# Mutating a minibinder against a CENP-V/GFA domain protein

Target, a bacterial CENP-V/GFA domain-containing protein: MPLYEGRCHCGALTLSYTTASEPGAIQPRACDCSYCTRQGAMYVSDPAGSLSLAGEPRIYRQGEERAEFLSCGRCGVLLAVVHQQRGAVNVRCLERFAEFGSPVAVSPQQLSADEKVARWLANWTPLL

Starting binder, 64 residues: MSAKETEYLYNKMERRLYPRYGARFHRIAYRVLMRLIKETGKSLEELEEMFEEWFLELAEEEAQ

Backbone model:
């Protein structure tokens, strides 16, 4: 299964993401919420893949404190969003980002709390 | 359904169904969950039965 490596700007926080998808088939999801747009963040995930982080992230909880945004405590760059041992990767931090497909706009903020959880469970990547 | 019940049900159904359906499980399970979230007055056991029934239905439809 292909492995994609990523890091923050300073290197103190890194991640490894696995997915069966080839780079050109990976379509980042551009979330329209105010936090994600200010970050310029776009996400990928694969419920059949894996995600691991190395380093000590700073955690920012958003909404009803259900989603946790993991950034580098040293340089501030956002790497991932997580919930209950599943996560999505900010593709801006992946070294092969330029090879990925065109982003698609998504608006998860329109979902109810229960619908968001269902979306995360079904689409986000298991954390190792 | 509560978020905790949703997580419990999803994980249980994944263990049961993923061995047969692989990655298809997640796509189909999402469609099932979006319907089940609207159910009220059901026990967790009833929700499990509905999940599997609807899942198998949707899986069969995909095969056609």
């Amino acid at each position: 299964m292909p492995l994609y490596e990523g890091r923050c700007h300073c290197g103190a926080l890194t991640l490894s993401y696995t997915t069966a998808s080839e780079p050109g088939a990976i379509q980042p999801r551009a979330c329209d919420c105010s936090y994600c747009t200010r970050q310029g963040a776009m996400y990928v995930s694969d419920p059949a893949g894996s995600l691991s982080l190395a380093g000590e992230p700073r955690i920012y909880r958003q909404g009803e404190e259900r989603a946790e945004f993991l950034s580098c405590g040293r340089c501030g760059v956002l790497l991932a969003v997580v919930h209950q041992q599943r996560g999505a990767v900010n593709v801006r931090c992946l070294e092969r980002f330029a090879e990925f497909g065109s982003p698609v706009a998504v608006s998860p903020q329109q979902l109810s709390a229960d619908e968001k959880v269902a979306r995360w469970l079904a689409n986000w990547t298991p954390l190792l | 359904m509560s978020a905790k019940e949703t997580e419990y049900l999803y994980n249980k159904m994944e263990r049961r169904l993923y061995p047969r359906y692989g990655a298809r499980f997640h796509r189909i399970a999402y469609r099932v969950l979006m319907r089940l979230i609207k159910e009220t007055g059901k026990s967790l056991e009833e929700l499990e039965e509905m999940f599997e029934e609807w899942f198998l239905e949707l899986a069969e439809e995909e095969a056609q």

The site centers on a helical stretch of the target, A113 to N123, along with strand residues H83 and R86 and loop residues P47 and Q84. The binder meets it with two helices. On helix 1, E7 hydrogen-bonds to target H83, Y10 lies against target L121 and A122, and E14 forms a salt bridge with target R86. Helix 2 contributes H26, Y30, L33, M34 and I37.

All structures and outcomes here are computed predictions, not laboratory measurements. Each candidate is compared with the baseline, the best design up to that point.

## T6R

Binder T6, on helix 1, grazes target V117 and L121. With arginine there, the candidate scores below the baseline. No reliable pose is predicted, perhaps because a long, charged side chain fits poorly against these nonpolar residues.

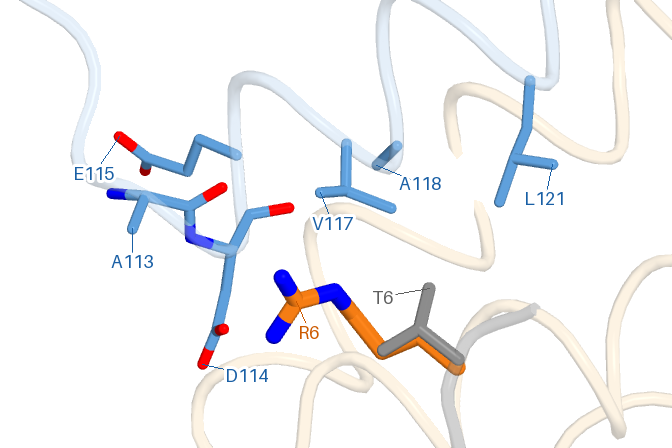
T6R overlaid on the baseline pose near target V117 and L121, with the old side chain gray, the new one orange and target residues blue. Dashes in these pictures mark polar contacts in a single prediction; the text follows the consensus of the predictions, so the two can differ.

## A3V, Y10G and I37K

Binder A3 lightly touches target R66, D114 and V117. Y10 contacts L121 and A122 and hydrogen-bonds to the L121 backbone, while I37 rests on D114 and E115. The triple mutant scores below the baseline and has no dependable pose. Glycine removes a ring and tends to destabilize helices, but no single mutation can be blamed.

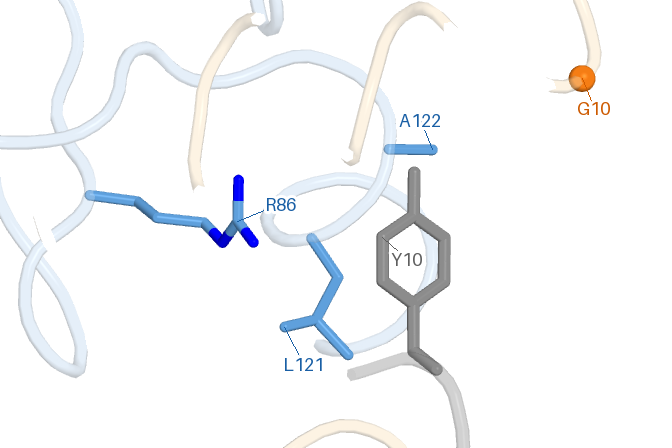
Y10G overlaid on the baseline pose near target R86, L121 and A122.

## T6V

Valine replaces the binder threonine that skims target V117 and L121. This candidate scores above the baseline and replaces it. V6 sits against D114, V117 and A118. Exchanging a hydroxyl for a methyl keeps the branched shape and probably suits the largely nonpolar surface better.

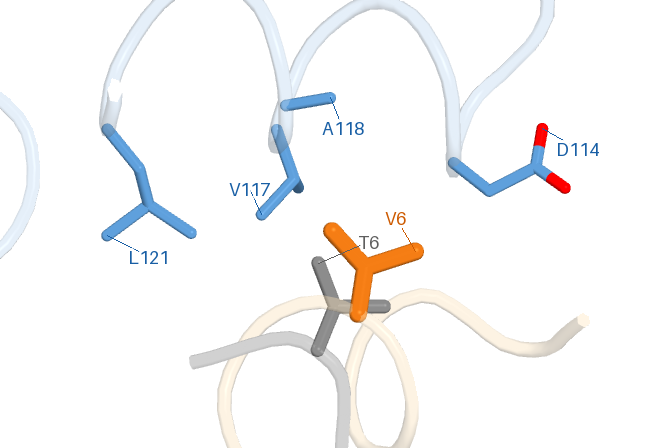
T6V beside target D114, V117, A118 and L121.

## Y10F, N11F and Y30L

Binder Y10 bonds to the backbone of target L121, N11 has no persistent contact, and Y30 covers A118, R119 and A122. Together the mutations score above the baseline, and all are kept. F10 loses the hydrogen bond but stays on L121 and A122, F11 reaches L121, and L30 retains the tyrosine's partners. Greater hydrophobic coverage may explain the gain, though individual contributions are unresolved.

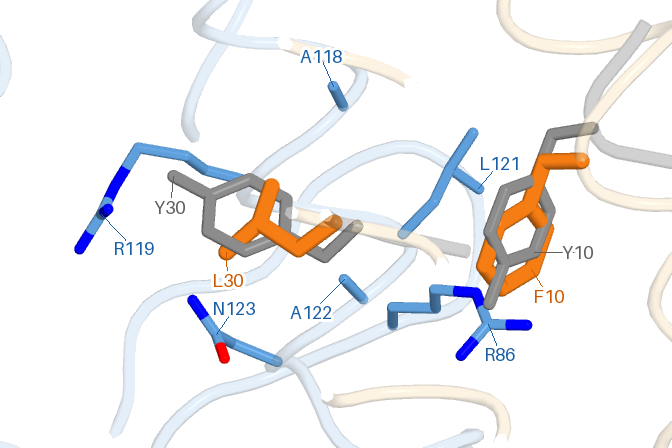
Y30L and Y10F beside target A118, R119, L121 and A122.

## I37L

Binder I37, on helix 2, lies against target D114 and E115. Its isomer leucine scores far below the baseline, with no trustworthy pose. Since size and hydrophobicity are conserved, the position of the branch may be what matters.

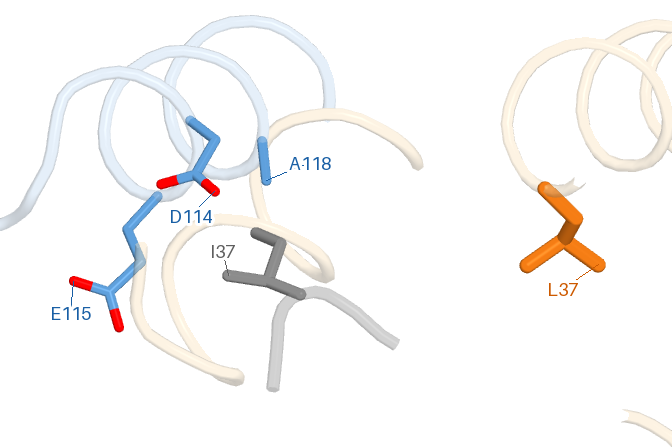
I37L overlaid on the baseline pose near target D114, E115 and A118.

## L30F, L33M and M34F

On binder helix 2, L30 touches target A118, R119 and A122, L33 touches A118, and M34 touches E115. The combination scores far below the baseline. F34 adds L111 and A118, but F30 loses A118 and M33 only brushes it. The added rings may crowd the closely fitted helices, although no mutation is isolated.

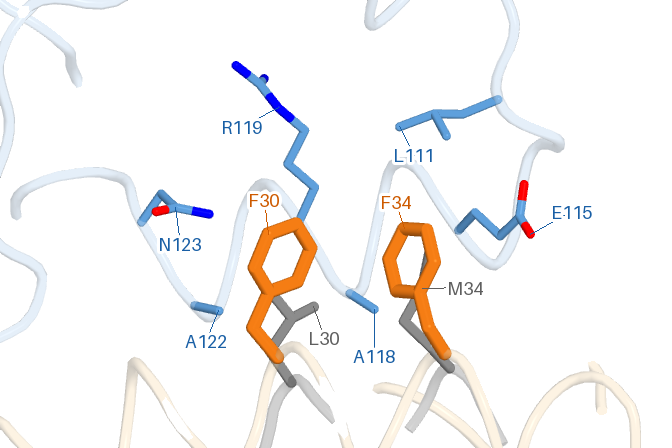
L30F and M34F beside target L111, E115, A118, R119 and A122.

## A3V

Binder A3 makes only glancing contact with target D114 and V117. On its own, valine scores above the baseline and is carried forward. V3 settles against A113 and V117, probably filling space that alanine leaves open. A mutation from an unsuccessful combination can therefore still be useful.

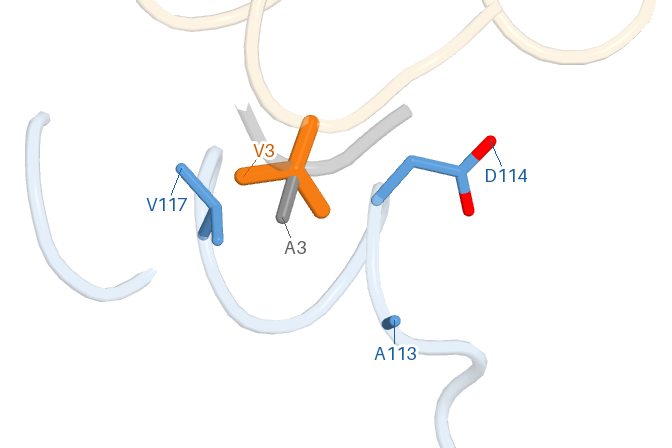
A3V beside target A113, D114 and V117.

## A23L

Binder A23, on helix 2, has no lasting contact with the target. The leucine candidate scores far below the baseline. L23 makes no stable contact either, yet the pose shifts and binder L30 loses target R119. The contacts do not reveal why it moves.

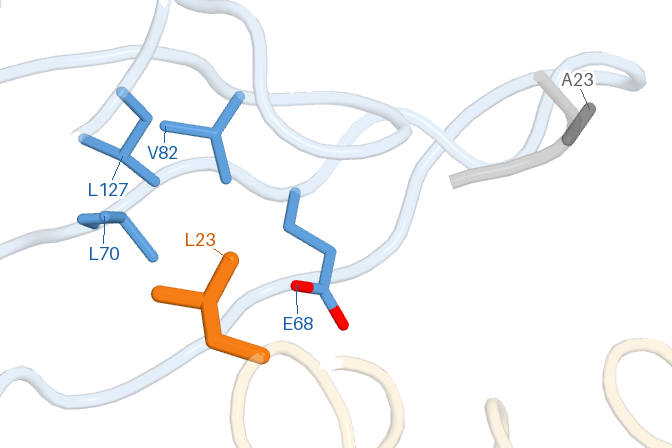
A23L with the old binder overlaid on the new pose, near target E68, L70, V82 and L127.

## F11E

Binder F11 rests on target L121. Glutamate in its place scores far below the baseline and leaves the pose uncertain. A carboxylate is likely a poor substitute for a ring against leucine, even with target R86 nearby.

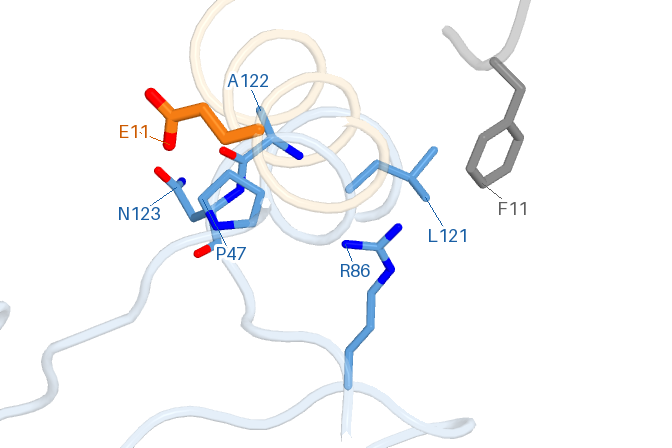
F11E overlaid on the baseline pose near target R86, L121 and A122.

## H26L

Binder H26 meets P47 in a target loop. With leucine, the design scores far below the baseline, and no convincing pose emerges. Although proline is nonpolar, this position may need a side chain with a flat, polar end.

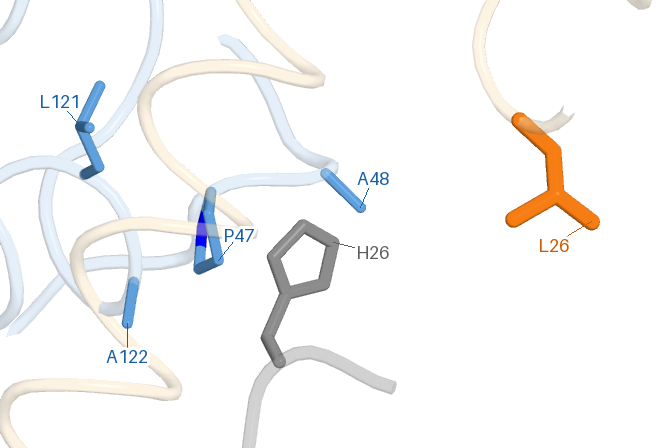
H26L overlaid on the baseline pose near target P47, A48 and A122.

## F11M

Methionine replaces the binder phenylalanine that contacts target L121. The result scores below the baseline. M11 only grazes L121, suggesting that a flexible hydrophobic chain covers it less well than a broad ring.

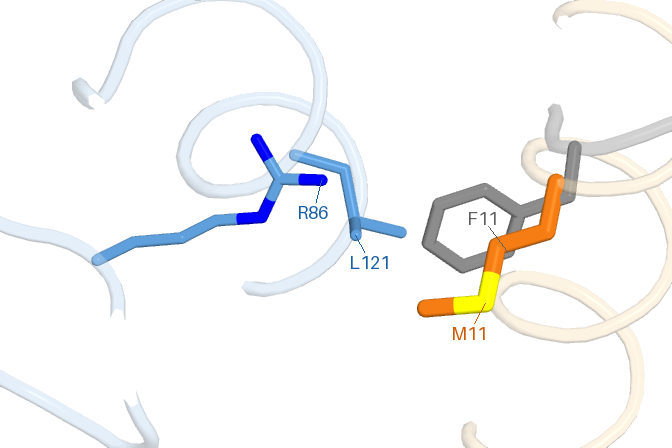
F11M beside target R86 and L121.

## V6I

Binder V6 fits against target D114, V117 and A118. Isoleucine, one carbon larger, scores below the baseline. I6 keeps D114 and A118 but loses V117, so the space probably favors a smaller nonpolar side chain.

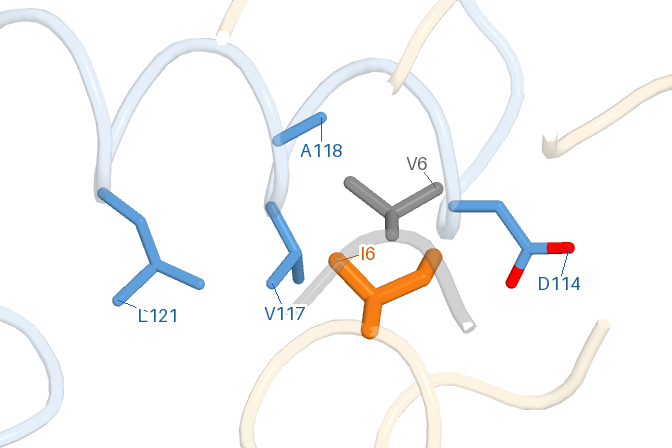
V6I beside target D114, V117 and A118.

## E7A

In the current baseline, binder E7 leans on target L121. Trimming it to alanine scores below the baseline. A7 hardly reaches L121, which suggests that glutamate's carbon chain provides useful contact.

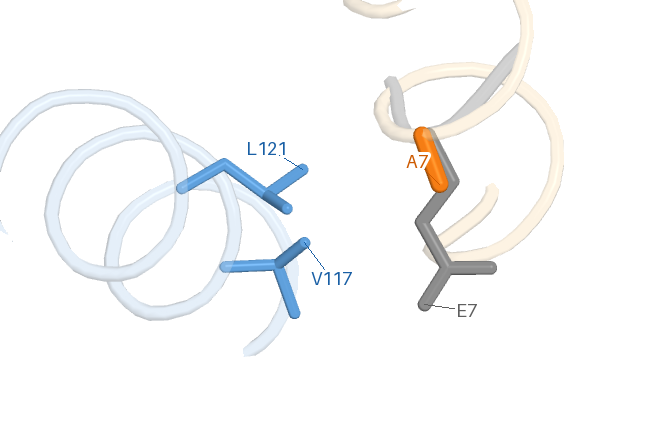
E7A beside target V117 and L121.

## V3M

Binder V3 contacts target A113 and V117. The methionine candidate scores below the baseline. M3 has the same partners, so the contacts alone do not explain the drop.

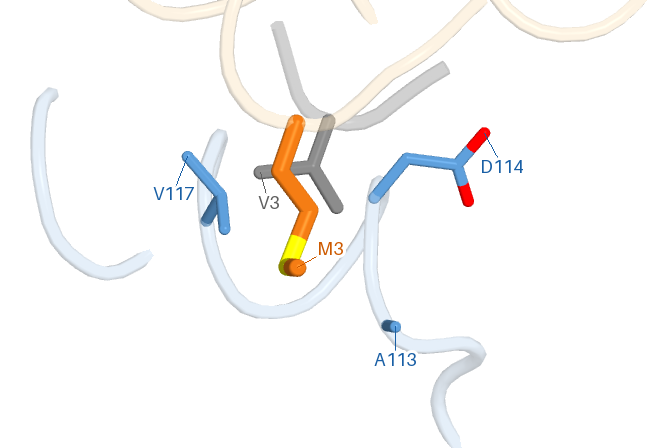
V3M beside target A113, D114 and V117.

## E7I

Isoleucine replaces the binder glutamate lying on target L121. This candidate scores far below the baseline. I7 contacts V117 instead, and binder V3 picks up target D114. These new contacts apparently cannot make up for glutamate's reach and polar tip.

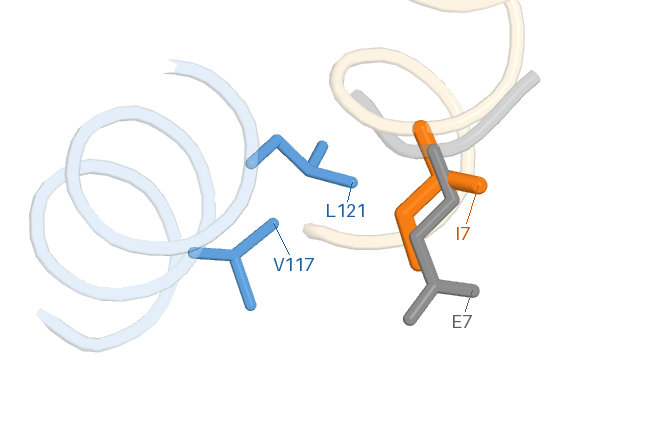
E7I beside target V117 and L121.

## E7D

Aspartate keeps the charge of binder E7, which contacts target L121, but is one methylene shorter. It scores far below the baseline, with no well-defined pose. Charge alone appears insufficient, and aspartate's weaker preference for helices may also contribute.

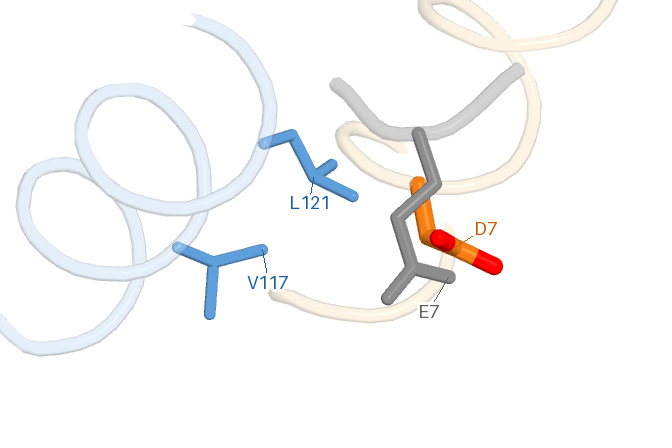
E7D overlaid on the baseline pose near target V117 and L121.

## H26N

Asparagine replaces the binder histidine next to target P47. The candidate scores above the baseline and is adopted. N26 keeps P47 and adds a hydrogen bond to the backbone of target A122. That bond, which leucine's side chain cannot form, plausibly explains the gain.

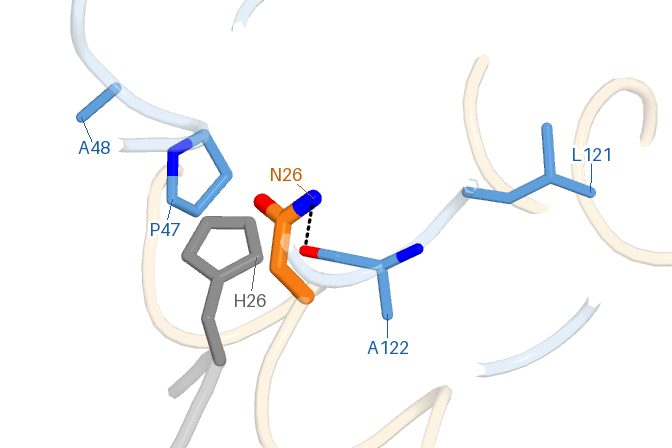
H26N beside target P47 and A122.

## The final design

The best design overall carries A3V, T6V, Y10F, N11F, H26N and Y30L: MSVKEVEYLFFKMERRLYPRYGARFNRIALRVLMRLIKETGKSLEELEEMFEEWFLELAEEEAQ

It scores far above the starting design, and its interface is predicted with confidence. As at the start, binder E7 hydrogen-bonds to target H83 and E14 pairs with target R86.

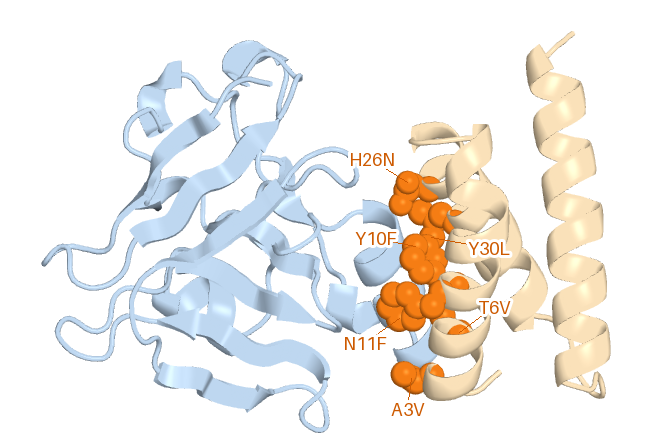
The final complex, with the target pale blue, the binder pale orange and side chains that differ from the start as orange spheres.

## What the target wants from a binder

The predictions favor close, mostly nonpolar coverage of the target helix. On binder helix 1, valine suits position 3, against target A113 and V117, and position 6, against D114 and A118. Phenylalanines at 10 and 11 cover target L121, with direct support for the ring at 11. On helix 2, L30, L33, M34 and I37 cover target D114, E115, A118, R119 and A122, though only position 37 is tested alone.

Polar side chains are favored at specific places. Binder position 7 prefers glutamate, long enough to lie along target L121 and reach H83. Position 26 prefers asparagine, which touches target P47 and bonds to the A122 backbone. The salt bridge from binder E14 to target R86 is retained but untested.

The predictions disfavor side chains larger than valine at binder positions 3 and 6, glutamate or methionine at 11, shorter or nonpolar replacements at 7, leucine at 23, 26 or 37, and the combination of L30F, L33M and M34F. At this site, shape and reach appear to matter as much as hydrophobicity.